Designing a minibinder against a YlbF family regulator

The site on this YlbF family regulator from Eubacterium cellulosolvens is a largely helical surface where hydrophobic side chains lie among polar and charged ones. A binder has to cover the greasy parts without leaving a buried polar group short of a partner. Every structure and binding outcome here is a computer prediction, and none has been measured.

Target sequence: MDEVTVKLQELINAMKKSEDYVRYRELEAKLNNDPEMRQRIDQYRQRVFDMQQADRDLFEETDYVLHEFNTLLTEQTASDFLDAEGAVCRMIQRVVDAINREVDVKIPRV

Starting binder: QKKKKKINYYEYLILKRKLKEKIEKFEEKAEEKIEELEEELEEEEDGEEKEEIEEEIERVKLKKKRGKQNAQTIFAQLLEKFYQ

A model of the two together, with the target as the first chain:
């Protein structure tokens, strides 16, 4: 096993032991036992994805989505899950961005 | 042969850049709105009107938080499409 692979495994282990990841997994497990709330979260996620893909002004469109899902977004479990998910996604993005910046592969010409 | 919803690395980089630009504009508009409301709050003397302005400020701050949170999730979804 080469040095890069060894260090990658150590990084992955550190990420999995982080407070953010542990909390995310706990809330994910809780949602697995609440299929109705999981479905509502999935519906919210799909609506957000569709909004982001449209070529429209996010500032105004977000008001509509948040109003539509207000009841879900004010429930503690759903709010906690979305917060935890965001934190994990942010952690992953920081790692990816750091790698791309420091160990760069130039964008192809053309 | 079945089609799969996946993207290559160049598509990922392009979509990531577009999403980043879209979120930056969203956050800029939210910040501008908050500044406008804070100026209105300082000029307003009526207690009921001040309270309404404060509530709107909190609503826009929550909107900004949710928009940023949503962007983090979409960035992760783009990455997954690259990895399949």

The binder meets the target with two helices. Each candidate mutates the best design so far and is compared with it.

The K16R+F75M variant shows essentially unchanged predicted binding. In the first helix, Arg16 keeps the lysine's salt bridge to target Asp97 and also reaches Gln93 and Val96. In the second, Met75 rests against target Gln93, which the phenylalanine only grazed. The extra contacts bring no clear benefit, and the starting design stays.

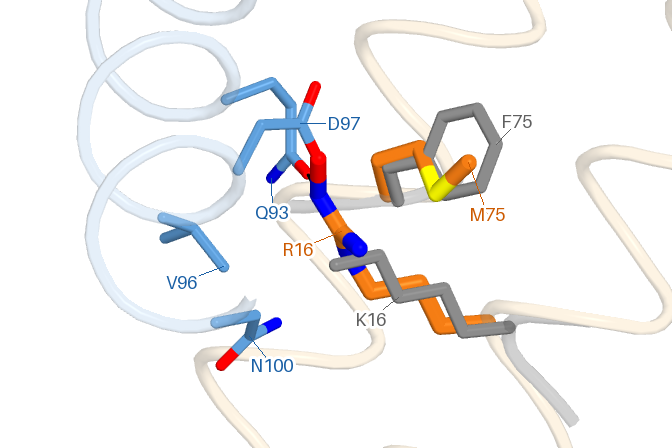
K16R+F75M beside target Gln93, Val96 and Asp97, with old side chains in gray, new ones in orange and target residues in blue. Each close-up shows one of several predicted models, with close polar atoms joined by dashes; the text counts only contacts that most of the models share.

Y10E+K22M on the binder leaves predicted binding roughly flat. Glu10 gives up the tyrosine's contact with target Pro108. Met22 still lies against target Leu58 but cannot make the lysine's hydrogen bonds to the backbone of Gln52 and Ala54. A new salt bridge from binder Lys18 to target Asp55 may compensate. Neither mutation is kept.

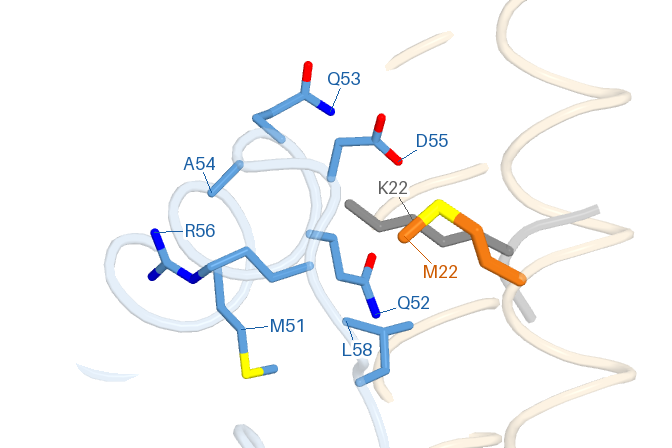
K22M near target Gln52, Ala54, Asp55 and Leu58.

Provided Q72D+I74V is present, the binder's hold is expected to stay about the same. Asp72 adds a salt bridge to target Arg90, which the glutamine simply leaned on. Val74 keeps the isoleucine's contacts with target Phe49 and Gln52 and adds Val48. An exposed salt bridge competes with water, which may limit its value, and the pair is set aside.

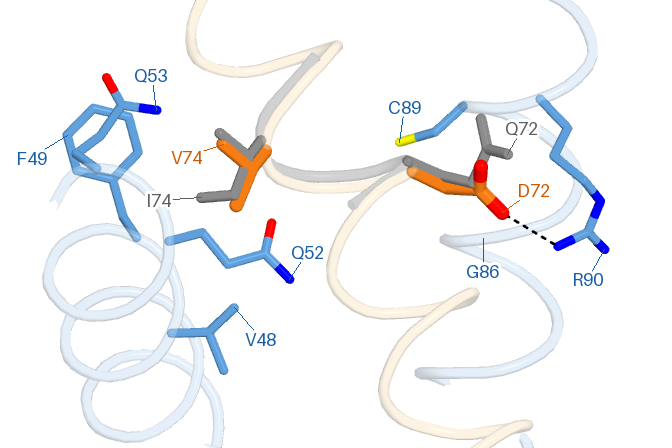
Q72D+I74V with target Val48, Phe49, Gln52 and Arg90.

With K63W+N70V, the binder is predicted to hold the target far less firmly, and no reliable bound arrangement emerges. In the second helix, Lys63 lay along target Phe59, Thr62 and Leu66 while bonding to Asp63 and the Phe59 backbone. Binder Asn70 hydrogen-bonded to target Tyr44. Tryptophan is bulky and uncharged and valine has no polar group, so either could be responsible. Both are dropped.

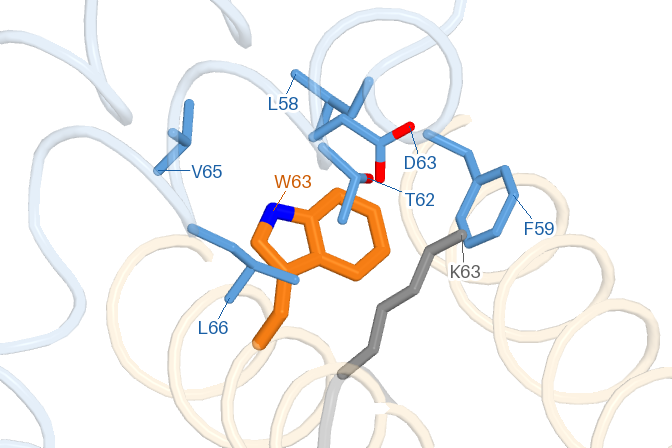
K63W among target Phe59, Thr62, Asp63 and Leu66.

The R59Y+T73V variant shows improved predicted binding. Binder Arg59 had no lasting contact, whereas Tyr59 hydrogen-bonds to target Asp63 and lays its ring against Leu66. Val73 loses the threonine's hydrogen bond to target Arg45 but sits against both Arg45 and Glu85, whose carbon stems can suit a small hydrophobe. Either change could account for the gain, and the pair becomes the best design so far.

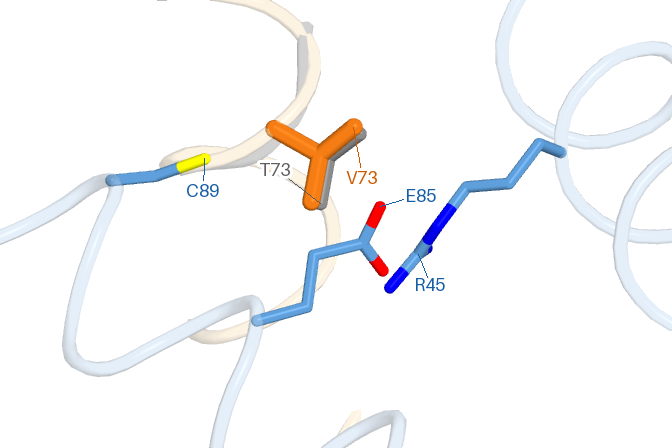
T73V beside target Arg45, Glu85 and Cys89.

Y59F+I74V on the binder sends predicted binding down. The phenylalanine still touches target Asp63 and Leu66, and adds His67, but lacks the hydroxyl that bonded to Asp63. Val74 trades target Val48 for Phe49. The missing hydrogen bond is a plausible cause, though it is not tested alone. Tyr59 and Ile74 stay.

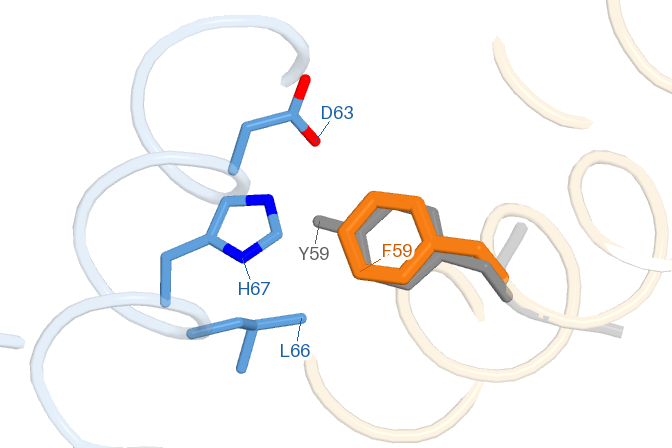
Y59F beside target Asp63, Leu66 and His67.

Provided K16M is present, the modelled hold remains much as it was. Methionine loses the salt bridge to target Asp97 and finds no other regular partner. Since arginine was also tolerated here, the bridge appears dispensable. The mutation is not adopted.

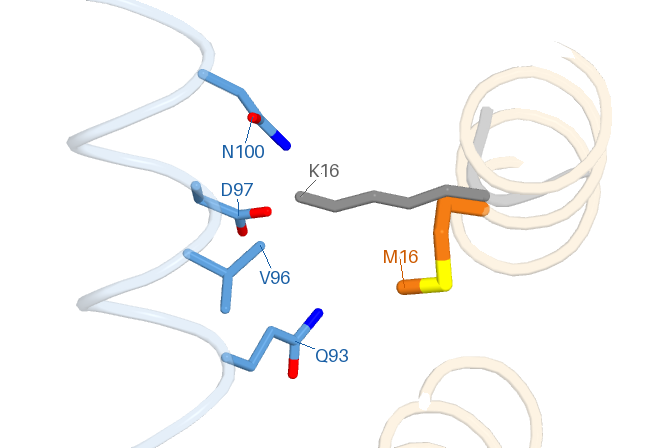
K16M near target Gln93, Val96 and Asp97.

With L19H+V60Q, the binder holds the target more firmly in the prediction. Leu19, in the first helix, could only press against target Gln52, while histidine both presses against it and hydrogen-bonds to its amide. Gln60 just brushes target Phe59, where the valine had no stable contact. The new bond is the more visible explanation, but the two mutations are not separated, and both are carried forward.

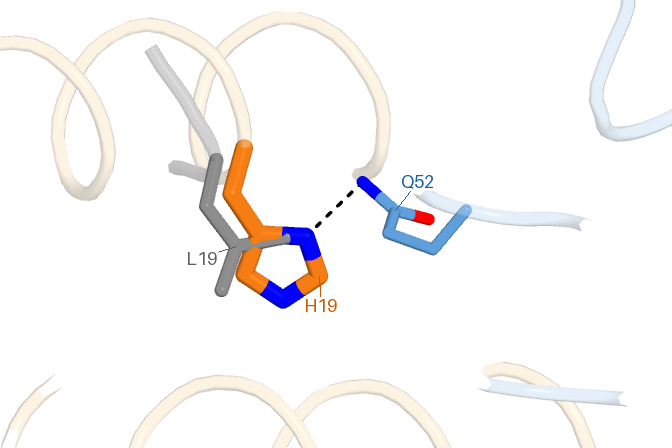
L19H next to target Gln52.

The Y10R+Y12T variant shows little change in computed binding. Binder Tyr10 rested on target Val110 and Tyr12 skimmed Val96, and neither replacement keeps a dependable contact. These rings seem to contribute little, and the best design so far stands.

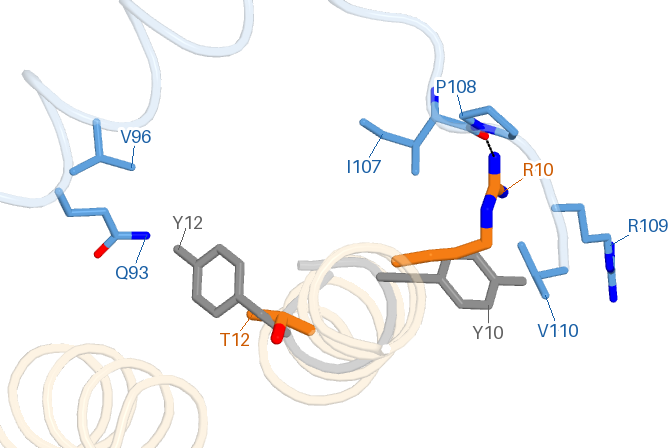
Y10R+Y12T near target Val96, Pro108, Arg109 and Val110.

K29E+A30F on the binder takes predicted binding sharply down, leaving no trustworthy model of the complex. In the first helix, Lys29 paired with target Asp57 and lay against Phe59, which Ala30 lightly touched. Glutamate would face a like charge, and a large ring at position 30 could crowd target Phe59. Either might disrupt docking, and both are discarded.

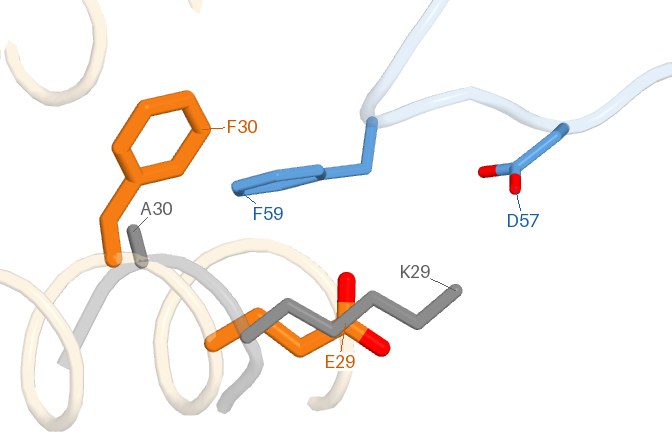
K29E+A30F at target Asp57 and Phe59.

Provided Q69D+A76P is present, the hold is predicted to loosen. Gln69 hydrogen-bonded to target Asp83, whereas Asp69 sets a negative charge beside it, despite gaining a salt bridge to Arg90. Pro76 loses the alanine's contact with target Cys89 and may distort the second helix. Binder His19 also lets go of target Gln52, suggesting a wider shift. The pair is not kept.

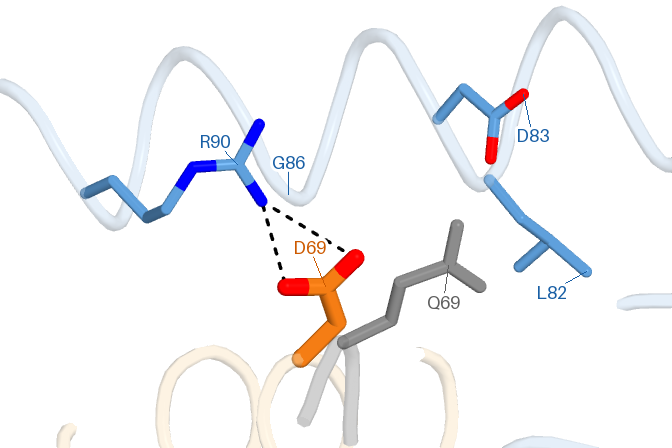
Q69D between target Asp83 and Arg90.

With Y10D+N70M, the modelled binder holds the target less firmly. Asn70 hydrogen-bonded to target Tyr44 and Arg45. Methionine touches more residues, namely Tyr44, Val48, Thr62 and Leu66, but makes neither bond. Asp10 exchanges the tyrosine's contact with target Val110 for a faint one with Pro108 and Arg109. Position 10 has tolerated other charged residues, so the lost hydrogen bonds are the likelier cause. Neither mutation is retained.

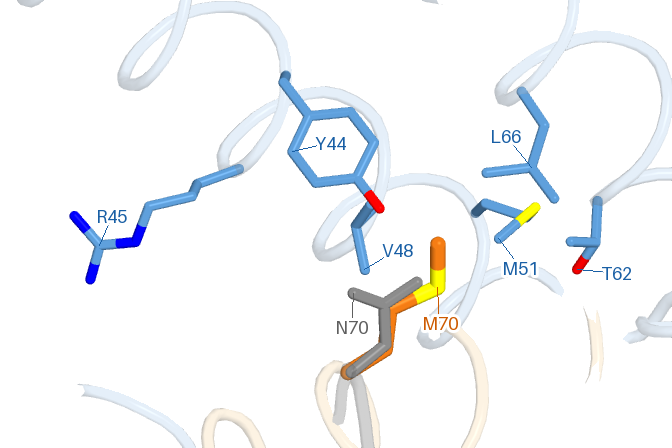
N70M among target Tyr44, Arg45, Val48, Thr62 and Leu66.

The Q72D+A76V variant shows stronger predicted binding. Asp72 stays against target Arg90, leaves Gly86 for Cys89 and hydrogen-bonds to Gln93. Val76 extends the alanine's contact with target Cys89 to Ile92, while binder Val73 and Phe75 settle onto target Cys89 and Val96, respectively. Fuller coverage of this hydrophobic patch may be the reason, since Q72D brought no gain in its earlier pairing, but A76V is not tested alone. Both join the best design so far.

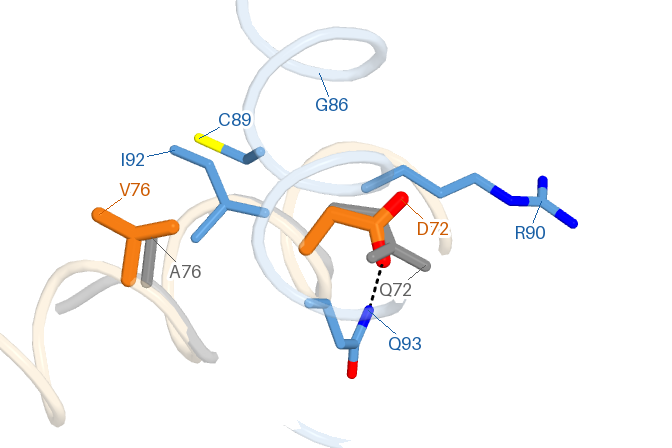
Q72D+A76V with target Cys89, Arg90, Ile92 and Gln93.

F26Y+K63R on the binder brings predicted binding far down. Tyr26 keeps the phenylalanine's contacts with target Leu58, Phe59 and Thr62, but brings a hydroxyl to a mostly nonpolar spot. Arg63 retains the backbone hydrogen bond to target Phe59 yet loses the Asp63 salt bridge and the Thr62 contact. At least one of these conservative swaps evidently fits poorly, and both are dropped.

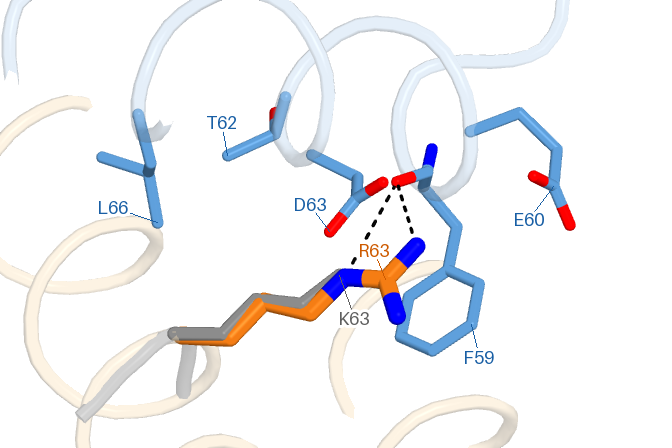
K63R among target Phe59, Thr62, Asp63 and Leu66.

Provided Y59F+Q69F is present, the hold is expected to loosen greatly. Position 59 again loses its hydrogen bond to target Asp63. Phe69 covers target Asp83 and Gly86 but cannot replace the glutamine's bond to Asp83. Two target carboxylates thus each lose a polar partner and face a nonpolar ring, which could explain the size of the drop. The pair is rejected.

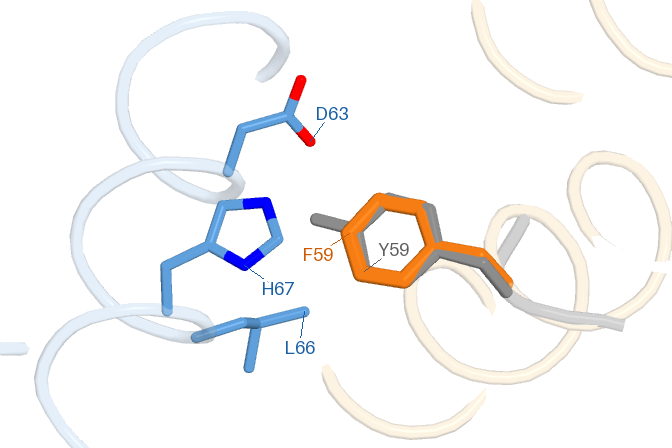
Y59F against target Asp63, Leu66 and His67.

With I74V, the binder is predicted to hold the target about as firmly as before. The shorter side chain leaves target Val48 but keeps Phe49 and Gln52. This tolerance points to Y59F as the cause of the earlier decline with Y59F+I74V, although the background has since changed. Ile74 remains.

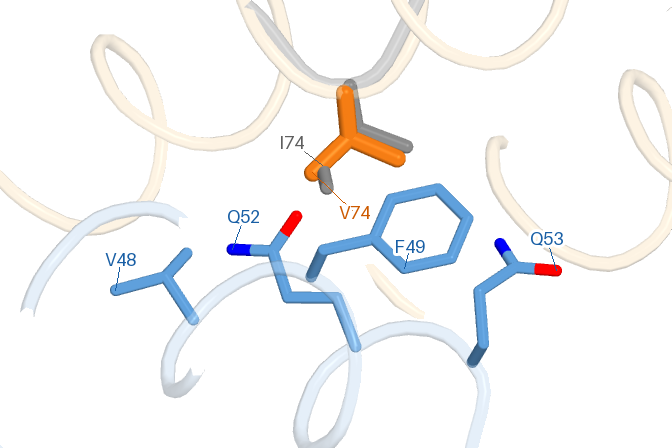
I74V beside target Val48, Phe49 and Gln52.

The I23H variant shows improved predicted binding. Ile23, in the first helix, made only glancing contact with target Gln52 and Leu58, and histidine makes no persistent contact at all. Nearby, binder Lys22 gains a contact with target Leu58, and farther off, binder Arg17 no longer sits close to the like charge of target Arg109. The effect may be indirect, as the histidine's own contacts do not explain it. The mutation is kept.

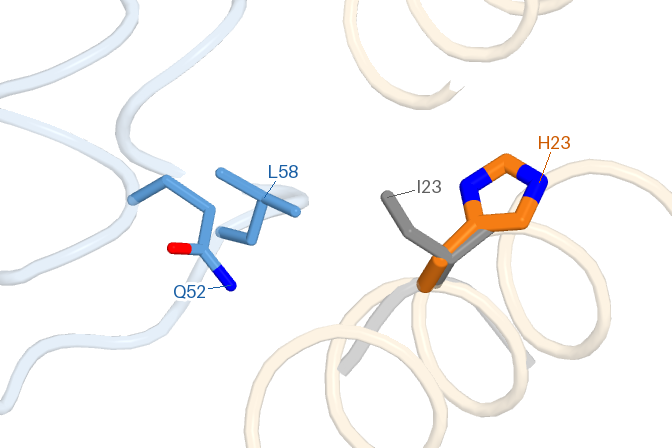
I23H near target Gln52 and Leu58.

The best design overall carries L19H+I23H+R59Y+V60Q+Q72D+T73V+A76V. Its predicted binding is far better than the starting design's, and its interface is modelled with confidence.

Final binder: QKKKKKINYYEYLILKRKHKEKHEKFEEKAEEKIEELEEELEEEEDGEEKEEIEEEIEYQKLKKKRGKQNADVIFVQLLEKFYQ

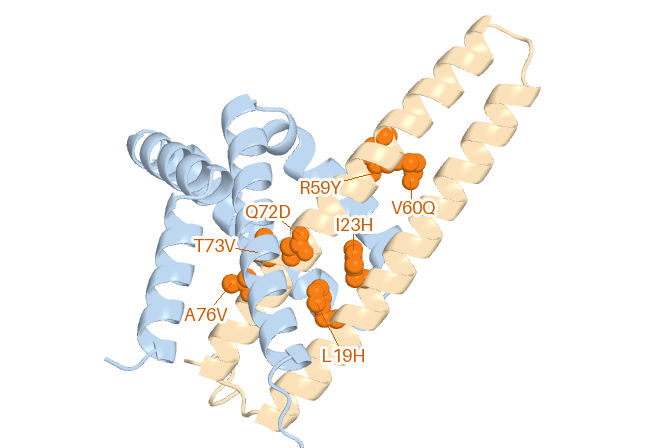
The whole final complex, with the target in pale blue, the binder in pale orange and side chains that differ from the start as orange spheres.

The predictions favor a binder that surrounds target Phe59 and gives the site's polar groups matching partners, though most of the evidence comes from paired mutations. Around that ring, they favor binder Phe26, a small residue at 30, and lysines at 29 and 63 that reach target Asp57 and Asp63. They also favor hydrogen-bonding side chains: binder His19 for target Gln52, Tyr59 for Asp63, Gln69 for Asp83, Asn70 for Tyr44 and Arg45, and Asp72 for Gln93. Compact hydrophobes at binder positions 73 and 76 suit the patch around target Cys89 and Ile92, and histidine is preferred to isoleucine at 23 for reasons that remain unclear.

Binder positions 10, 12 and 16 appear permissive, and 74 accepts isoleucine or valine. The predictions argue against added bulk around target Phe59, acidic groups facing target Asp57 or Asp83, proline at binder position 76, and nonpolar replacements at 59, 69 or 70, even when these touch more of the target.